# Tuning an antibody against a Solobacterium phage protein

Target, a phage protein from Solobacterium (possibly one domain of it): MHERRKGMVQVKVTQDYFDRERDKLMNVDDQFECSQERAELLTMFGVVKIVREDEEIIEETEVTAEE

Starting antibody Fv, with each chain numbered sequentially: VH: QVQLPESGPRLVKPSETLSLTCSVSGELDEGSLYLWTWIRQHPGKGLEWIGNINQSGSTYYSPSLKTRLTISIDTSKNQFYLRLNSATAADTAVYYCARYSFDLGLEPTDPDFTVVWGQGTTVTVSS VL: DIVMTQSPLSLPVTPGEPASISCRSSQSLDELDDNSNFDWYLQKPGQSPQLLIYLTSNRFSGVPDRFSGSGSGTYFTLKISRVEAEDVGVYYCMQVEDSISTFGQGTKVEIK

Predicted starting complex, target first:
């Protein structure tokens, strides 16, 4: 039913980091999609972990905090 | 311009600790991620990855060296270090440090990955 | 531990001709997509290594488009569409798996 975009993967933040492209502080446990290229680089630098299908969390998207 | 000179004793006796320092010029950018890496090259041989450390202090080590290896960083001095205990002749090599940088950029088309290498320093383990 | 095996170990080339270097990993991993964390480096005589290709197929900044990388699973290839004299040196593949990196043994490319 749900199909992942070609070349896109889900990642989970493991260390807080500031994402200048999004102009946003990413917090531990936040999840988002990005290209596999970007996910591998962020993993190499220790700020995310790639979430695989069998590790996909039942964790729901947080209700957006309107700022 | 970023430079990464390696320094430390060039001659190490067997069973002693091999210790190197990599000094990084330039300043860390708050919007960038960094990974500091040690690599070596034995005489007449290819490259061997030793290990790395990220800015959170997490380390990853080559399995063949892990039991003897410590990599650490002092960001206040812009230095990172290699210690390899119980040196043997097999540790004779040129040692390189490198720093990988990941900058997400302010534009969608900006480069976001760079690497800078030191010039390498030869360490000989011999009596 | 993953062992990366390069082929050939020595590659004499004629300028203007294509060249191909392969690298095979000792383990078939779950990483079967095109963007595996797999790099190619060149070490020219007397120099530190330089990055050519990262994440299987991405050219590093300043690398000419005659260089291309591809592969998946256990088999990866670097191609040079038209070799130039400045391309001599030793080429290394490097794989990153679970944040552990492993170099291949190197392929020495020289003008014949």
């Amino acid at each position: 039913m749900h199909e992942r975009r070609k070349g896109m993967v889900q990642v989970k933040v493991t260390q807080d980091y500031f994402d200048r492209e999004r102009d946003k502080l990413m917090n531990v446990d936040d999840q988002f999609e990005c290209s596999q290229e970007r996910a591998e680089l962020l993993t190499m630098f220790g700020v995310v972990k790639i979430v695989r299908e069998d590790e996909e969390i039942i964790e729901e998207t947080e209700v957006t905090a309107e700022e | 311009q970023v430079q990464l000179p390696e320094s430390g004793p060039r001659l190490v006796k067997p069973s002693e600790t091999l210790s190197l320092t990599c000094s990084v010029s330039g300043e860390l950018d708050e919007g960038s991620l960094y990974l500091w890496t040690w690599i070596r090259q034995h005489p007449g041989k290819g490259l061997e990855w030793i290990g790395n450390i990220n800015q959170s202090g997490s380390t990853y080590y080559s399995p063949s060296l892990k039991t003897r290896l410590t990599i650490s960083i002092d960001t206040s001095k812009n230095q990172f270090y290699l210690r390899l205990n119980s040196a043997t002749a097999a540790d004779t090599a040129v040692y390189y440090c490198a720093r990988y940088s990941f900058d997400l950029g302010l534009e969608p088309t900006d480069p976001d990955f760079t690497v800078v290498w030191g010039q390498g320093t030869t360490v000989t383990v011999s009596s | 531990d993953i062992v990366m095996t390069q082929s050939p170990l020595s590659l004499p080339v004629t300028p203007g001709e294509p060249a191909s270097i392969s690298c095979r990993s000792s383990q078939s991993l779950d990483e079967l997509d095109d963007n595996s964390n797999f790099d190619w480096y060149l070490q020219k005589p007397g120099q530190s290594p330089q990055l050519l290709i990262y994440l299987t197929s991405n050219r590093f900044s300043g690398v000419p488009d005659r260089f291309s990388g591809s592969g998946s699973g256990t088999y990866f290839t670097l191609k040079i569409s038209r070799v130039e004299a400045e391309d001599v040196g030793v080429y290394y593949c490097m794989q990153v798996e679970d944040s552990i990196s492993t170099f291949g043994q190197g392929t020495k490319v020289e003008i014949k």

All structures here, and all verdicts on whether binding rises, falls or holds, are computed rather than measured.

## 1. What do L:p.Asn37Thr and L:p.Asn58Glu do?

Result: This mutant is a better predicted binder and becomes the reference. (H: and L: mark the antibody's heavy and light chains; unprefixed residues are the target's.)

In CDR-L1, L:Thr37 still grazes Glu40 but no longer Met44. In CDR-L2, L:Glu58 sits near the similarly charged Glu37, hardly an obvious advantage. The gain may come from the antibody resettling: L:Asn35 now touches Thr43 and hydrogen-bonds to the Ile50 backbone, while the H:Leu104 backbone bonds to Arg38. Neither mutation can be credited alone.

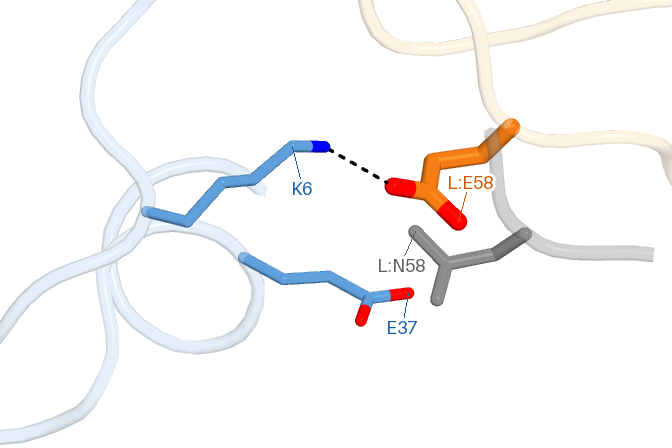
L:p.Asn58Glu near Lys6 and Glu37, with the old side chain gray, the new one orange and target residues blue. These views use one predicted model apiece and draw its polar contacts as dashes; some don't hold up in repeat predictions, and the text doesn't count them.

## 2. How do H:p.Gly105Ala and L:p.Glu58Lys fare?

Result: The prediction is level, so the reference stays. In CDR-H3, H:Ala105 rests against Arg20, which glycine only brushed. L:Lys58 replaces the like-charge pairing with a salt bridge to Glu37. Both look attractive, and the contacts don't explain the lack of gain.

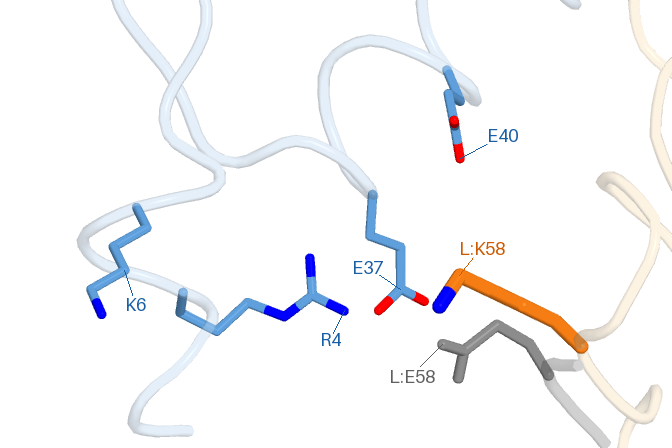
L:p.Glu58Lys with Arg4, Lys6, Glu37 and Glu40.

## 3. What about H:p.Pro111Asp?

Result: The mutation is expected to help and is carried forward. This CDR-H3 proline had no lasting hold on the target, whereas aspartate forms a salt bridge with Arg38 on the target's helix. That charge pairing probably drives the gain. Meanwhile, H:Leu104 trades Tyr17 for Leu42 and loses its backbone bond to Arg38.

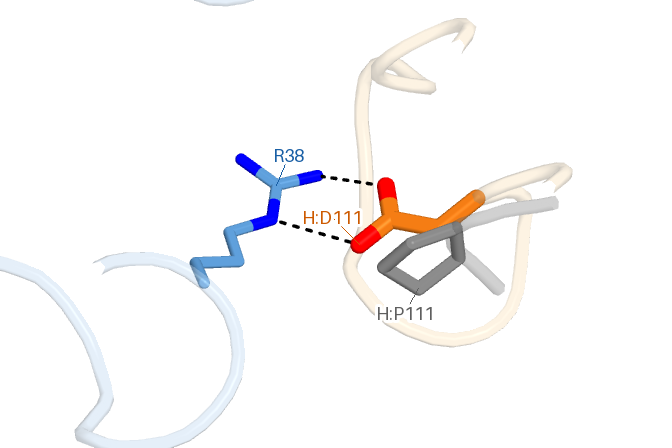
H:p.Pro111Asp beside Arg38.

## 4. Does H:p.Tyr100Phe change anything?

Result: Predicted binding holds steady, and the reference is unchanged. Either ring at this CDR-H3 position lies against Phe45, suggesting that the tyrosine hydroxyl contributes little.

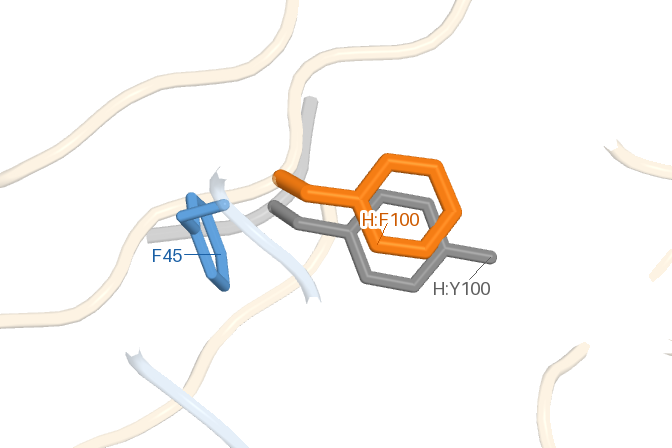
H:p.Tyr100Phe beside Phe45.

## 5. What comes of H:p.Tyr34Asp, H:p.Phe102Leu and H:p.Leu104Phe?

Result: The trio comes out behind in the prediction and is dropped. In CDR-H3, H:Leu102 keeps Leu41 and Phe45 but misses Leu42, which the larger ring reached. H:Phe104 meets Arg38 and Leu42 as leucine did, and CDR-H1's H:Asp34, like the tyrosine, only skims Phe45. Thinner hydrophobic coverage or a charge near Phe45 could be responsible, but the effects aren't separable.

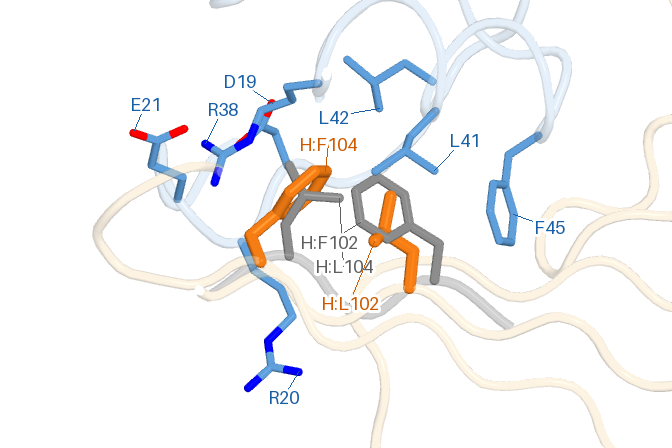
H:p.Leu104Phe and H:p.Phe102Leu with target residues including Arg38, Leu41, Leu42 and Phe45.

## 6. Where does H:p.Leu33Ala lead?

Result: It gives a poorer predicted binder, which is set aside. This CDR-H1 leucine spans Tyr17, Phe45 and Val47; alanine reaches only Phe45. The antibody repositions, and H:Asn54 and H:Ser56 lose their hydrogen bonds to Gln15. Leucine's length seems to help seat the binder on this hydrophobic surface.

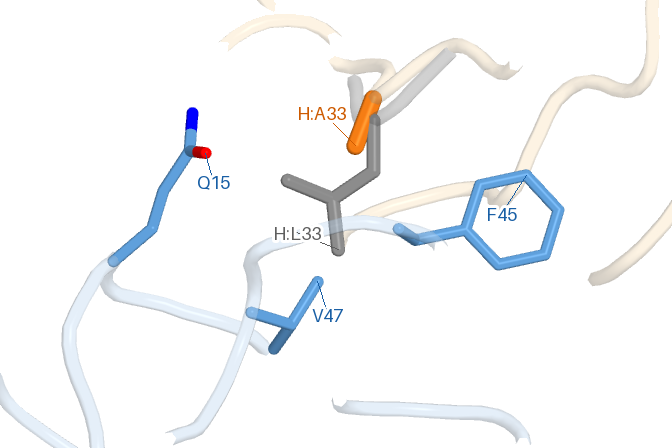
H:p.Leu33Ala with Gln15, Phe45 and Val47, the old binder overlaid on the new pose.

## 7. What is the effect of H:p.Phe113Ser?

Result: This mutation is expected to hurt badly and is not kept. The CDR-H3 phenylalanine nestles against Leu41, Met44 and Phe45, while small, polar serine holds none of them. The binder moves, breaking the same Gln15 bonds and pulling H:Phe102 off Leu42. The ring appears to be an anchor.

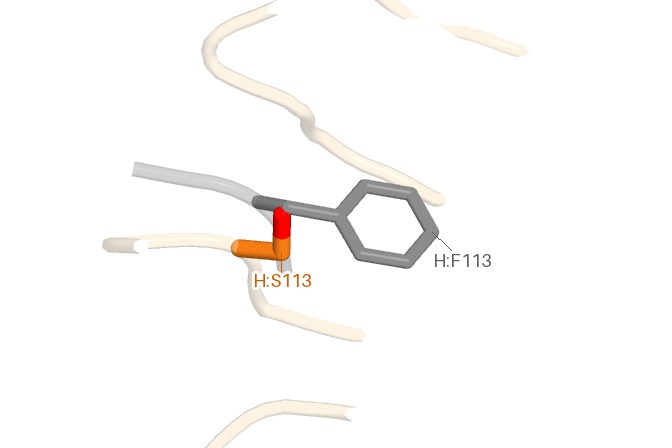
H:p.Phe113Ser, the old binder overlaid on the new pose, with no target residue close enough to draw.

## 8. How does H:p.Asn54Tyr compare?

Result: It ties with the reference in the prediction and is not adopted. In CDR-H2, asparagine's hydrogen bond to Gln15 gives way to a ring lying against Phe45 and Gly46. H:Ser56 also stops bonding to Gln15, though it stays in contact. New packing may offset the lost polar interactions.

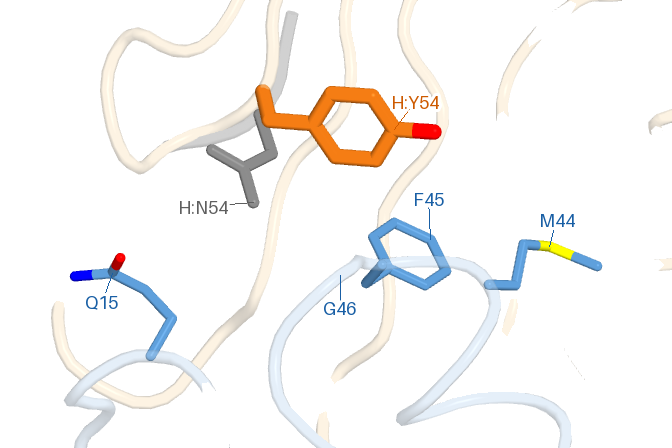
H:p.Asn54Tyr with Gln15, Met44, Phe45 and Gly46.

## 9. And H:p.Ser58Val?

Result: Predicted binding is about the same, so the reference stands. Valine in CDR-H2 leans on Gln15 but lacks the hydroxyl that bonded to it, and the H:Ser56 bond also goes. H:Leu104 leaves Arg38 and gains a backbone bond to Arg20. These particular Gln15 bonds look replaceable.

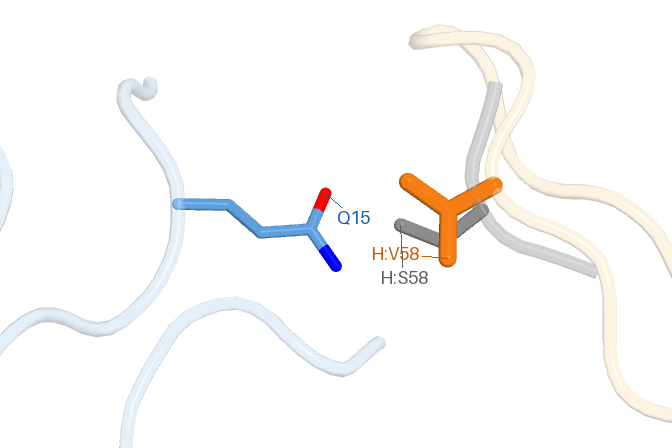
H:p.Ser58Val beside Gln15.

## 10. What do H:p.Gly105Ala and L:p.Glu58Lys do alongside H:Asp111?

Result: This time the pair comes out behind in the prediction and is discarded. L:Lys58 again forms a salt bridge with Glu37. In the current reference, however, the H:Gly105 backbone hydrogen-bonds to Arg38, and alanine merely grazes Arg38 and Glu21. Losing that bond could explain why a previously neutral pair now carries a cost.

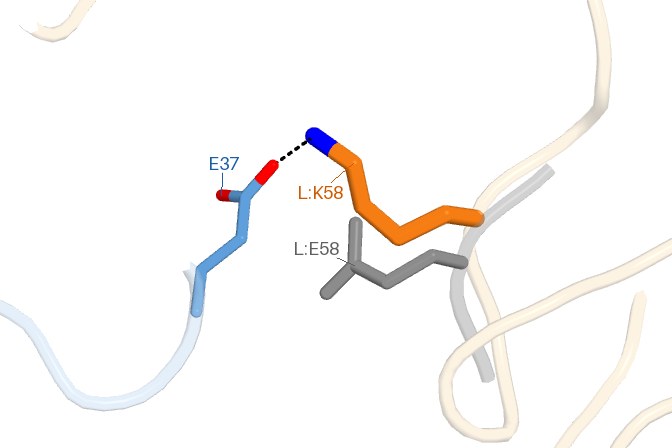
L:p.Glu58Lys beside Glu37.

## 11. What happens with H:p.Tyr100Met and H:p.Pro108Tyr?

Result: The mutant is a much poorer predicted binder and goes no further. Methionine hardly reaches Phe45, and H:Tyr108, also in CDR-H3, loses proline's faint touch on Arg38. As the binder shifts, H:Leu33 leaves Val47 and bonds to Gln15 break. Since phenylalanine was tolerated at H:100, the missing ring is a plausible cause, though removing proline may also reshape the loop.

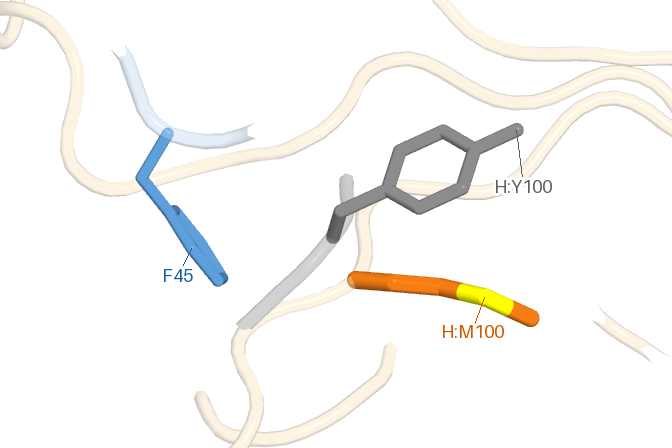
H:p.Tyr100Met beside Phe45.

## 12. How do H:p.Gly31Leu, H:p.Tyr100Pro and H:p.Asp103Gly play out?

Result: They fall far behind in the prediction, leaving the reference in place. None of the new residues engages the target consistently. Gone are the light touch of CDR-H1's H:Gly31 on Phe18 and Arg20, the H:Tyr100 ring against Phe45, and the CDR-H3 salt bridge from H:Asp103 to Arg20. The antibody adopts another pose altogether, making blame hard to assign.

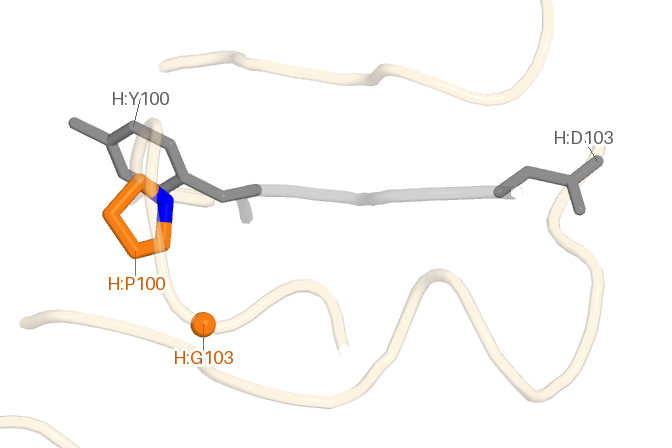
H:p.Tyr100Pro and H:p.Asp103Gly, the old binder overlaid on the new pose, with no target residue close enough to draw.

## 13. What about H:p.Asp29Asn, H:p.Ser101Asp and H:p.Phe113Tyr?

Result: The prediction calls it a draw, and the reference remains. H:Tyr113 covers Leu41, Met44 and Phe45 just as phenylalanine does, consistent with the ring being what counts. H:29 in CDR-H1 stays disengaged, and H:101 in CDR-H3 only brushes Phe45 either way.

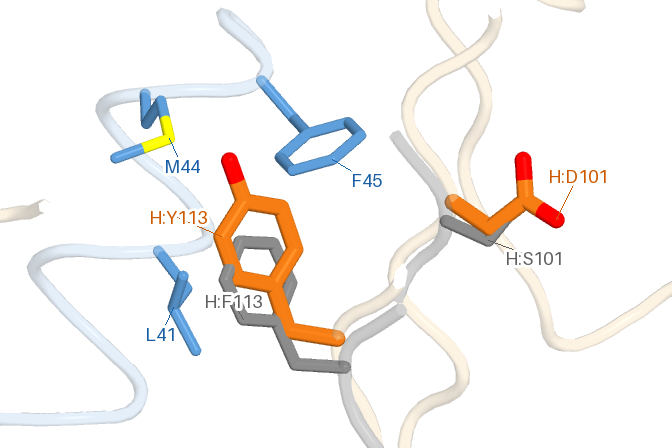
H:p.Phe113Tyr and H:p.Ser101Asp with Leu41, Met44 and Phe45.

## 14. What follows from H:p.Asp29Gln, H:p.Gly31Arg and H:p.Ser56Gly?

Result: This mutant comes out ahead in the prediction and becomes the reference. H:Arg31 lies against Phe18 on a target strand, which glycine scarcely reached. In CDR-H2, H:Gly56 bonds to Gln15 through its backbone, needing no side chain. H:Gln29 remains out of play. The added Phe18 contact may explain the gain, though it isn't isolated, and it comes despite H:Leu33 leaving Tyr17 and H:Asp103 losing its Arg20 salt bridge.

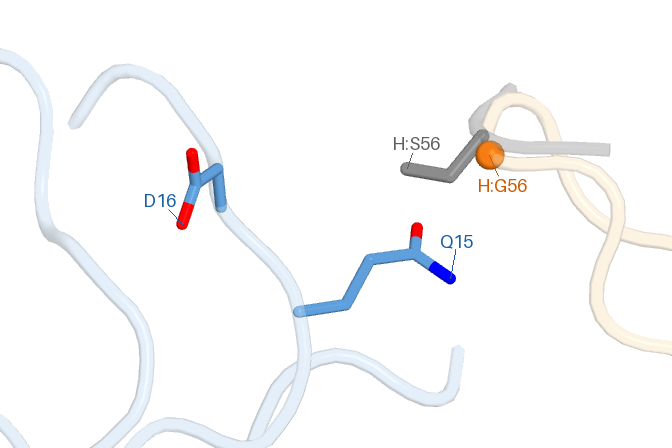
H:p.Ser56Gly with Gln15 and Asp16.

## 15. Does H:p.Thr109Asp make a difference?

Result: Predicted binding is essentially unchanged, and the mutation is left out. Neither residue at this CDR-H3 position holds the target. Unlike H:Asp111, this aspartate finds no partner there.

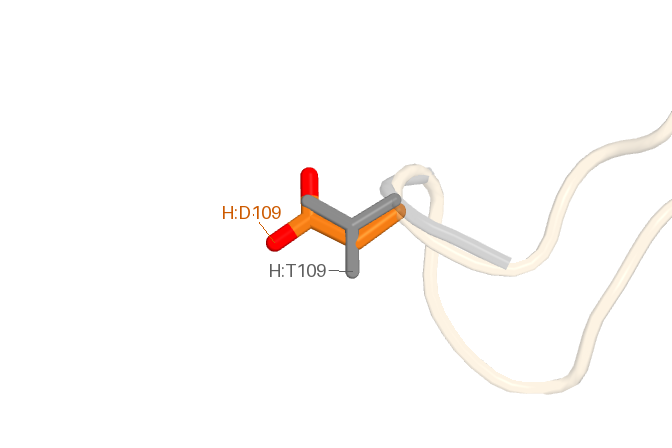
H:p.Thr109Asp, with no target residue close enough to draw.

## What the target wants

Mutant 14 is the best overall, combining L:p.Asn37Thr, L:p.Asn58Glu, H:p.Pro111Asp, H:p.Asp29Gln, H:p.Gly31Arg and H:p.Ser56Gly. It is a far better predicted binder than the start, with moderate confidence in its modelled interface.

Final sequence: VH: QVQLPESGPRLVKPSETLSLTCSVSGELQERSLYLWTWIRQHPGKGLEWIGNINQGGSTYYSPSLKTRLTISIDTSKNQFYLRLNSATAADTAVYYCARYSFDLGLEPTDDDFTVVWGQGTTVTVSS VL: DIVMTQSPLSLPVTPGEPASISCRSSQSLDELDDNSTFDWYLQKPGQSPQLLIYLTSERFSGVPDRFSGSGSGTYFTLKISRVEAEDVGVYYCMQVEDSISTFGQGTKVEIK

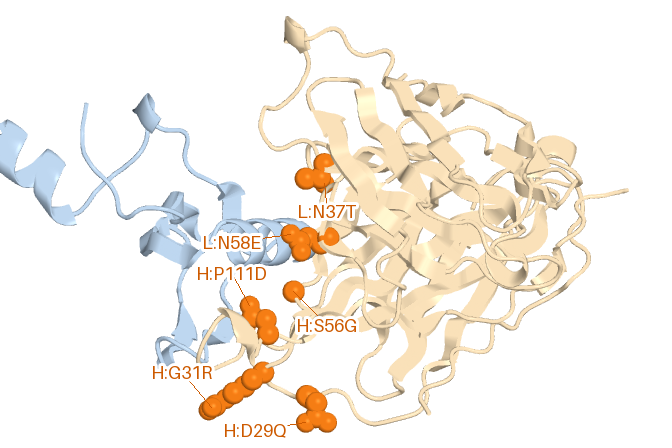
The final complex, with the target pale blue, the binder pale orange and side chains that differ from the start as orange spheres.

Above all, the predictions favor covering the hydrophobic helical patch of Leu41, Leu42, Met44 and Phe45. That means aromatic rings at H:100 and H:113, leucine's reach at H:33 and probably phenylalanine at H:102, with H:Leu35 and L:Leu55 completing the cover.

Around that core, they favor an acidic H:111 paired with Arg38, and possibly glycine at H:105 to bond with the same arginine. A long side chain at H:31 can reach Phe18, while CDR-H2 has several workable ways to meet Gln15.

They argue against shrinking the hydrophobic anchors or removing their rings. Nor do they reward every charge: an aspartate without a partner adds nothing, and neither mutant with a salt bridge from L:58 to Glu37 comes out ahead.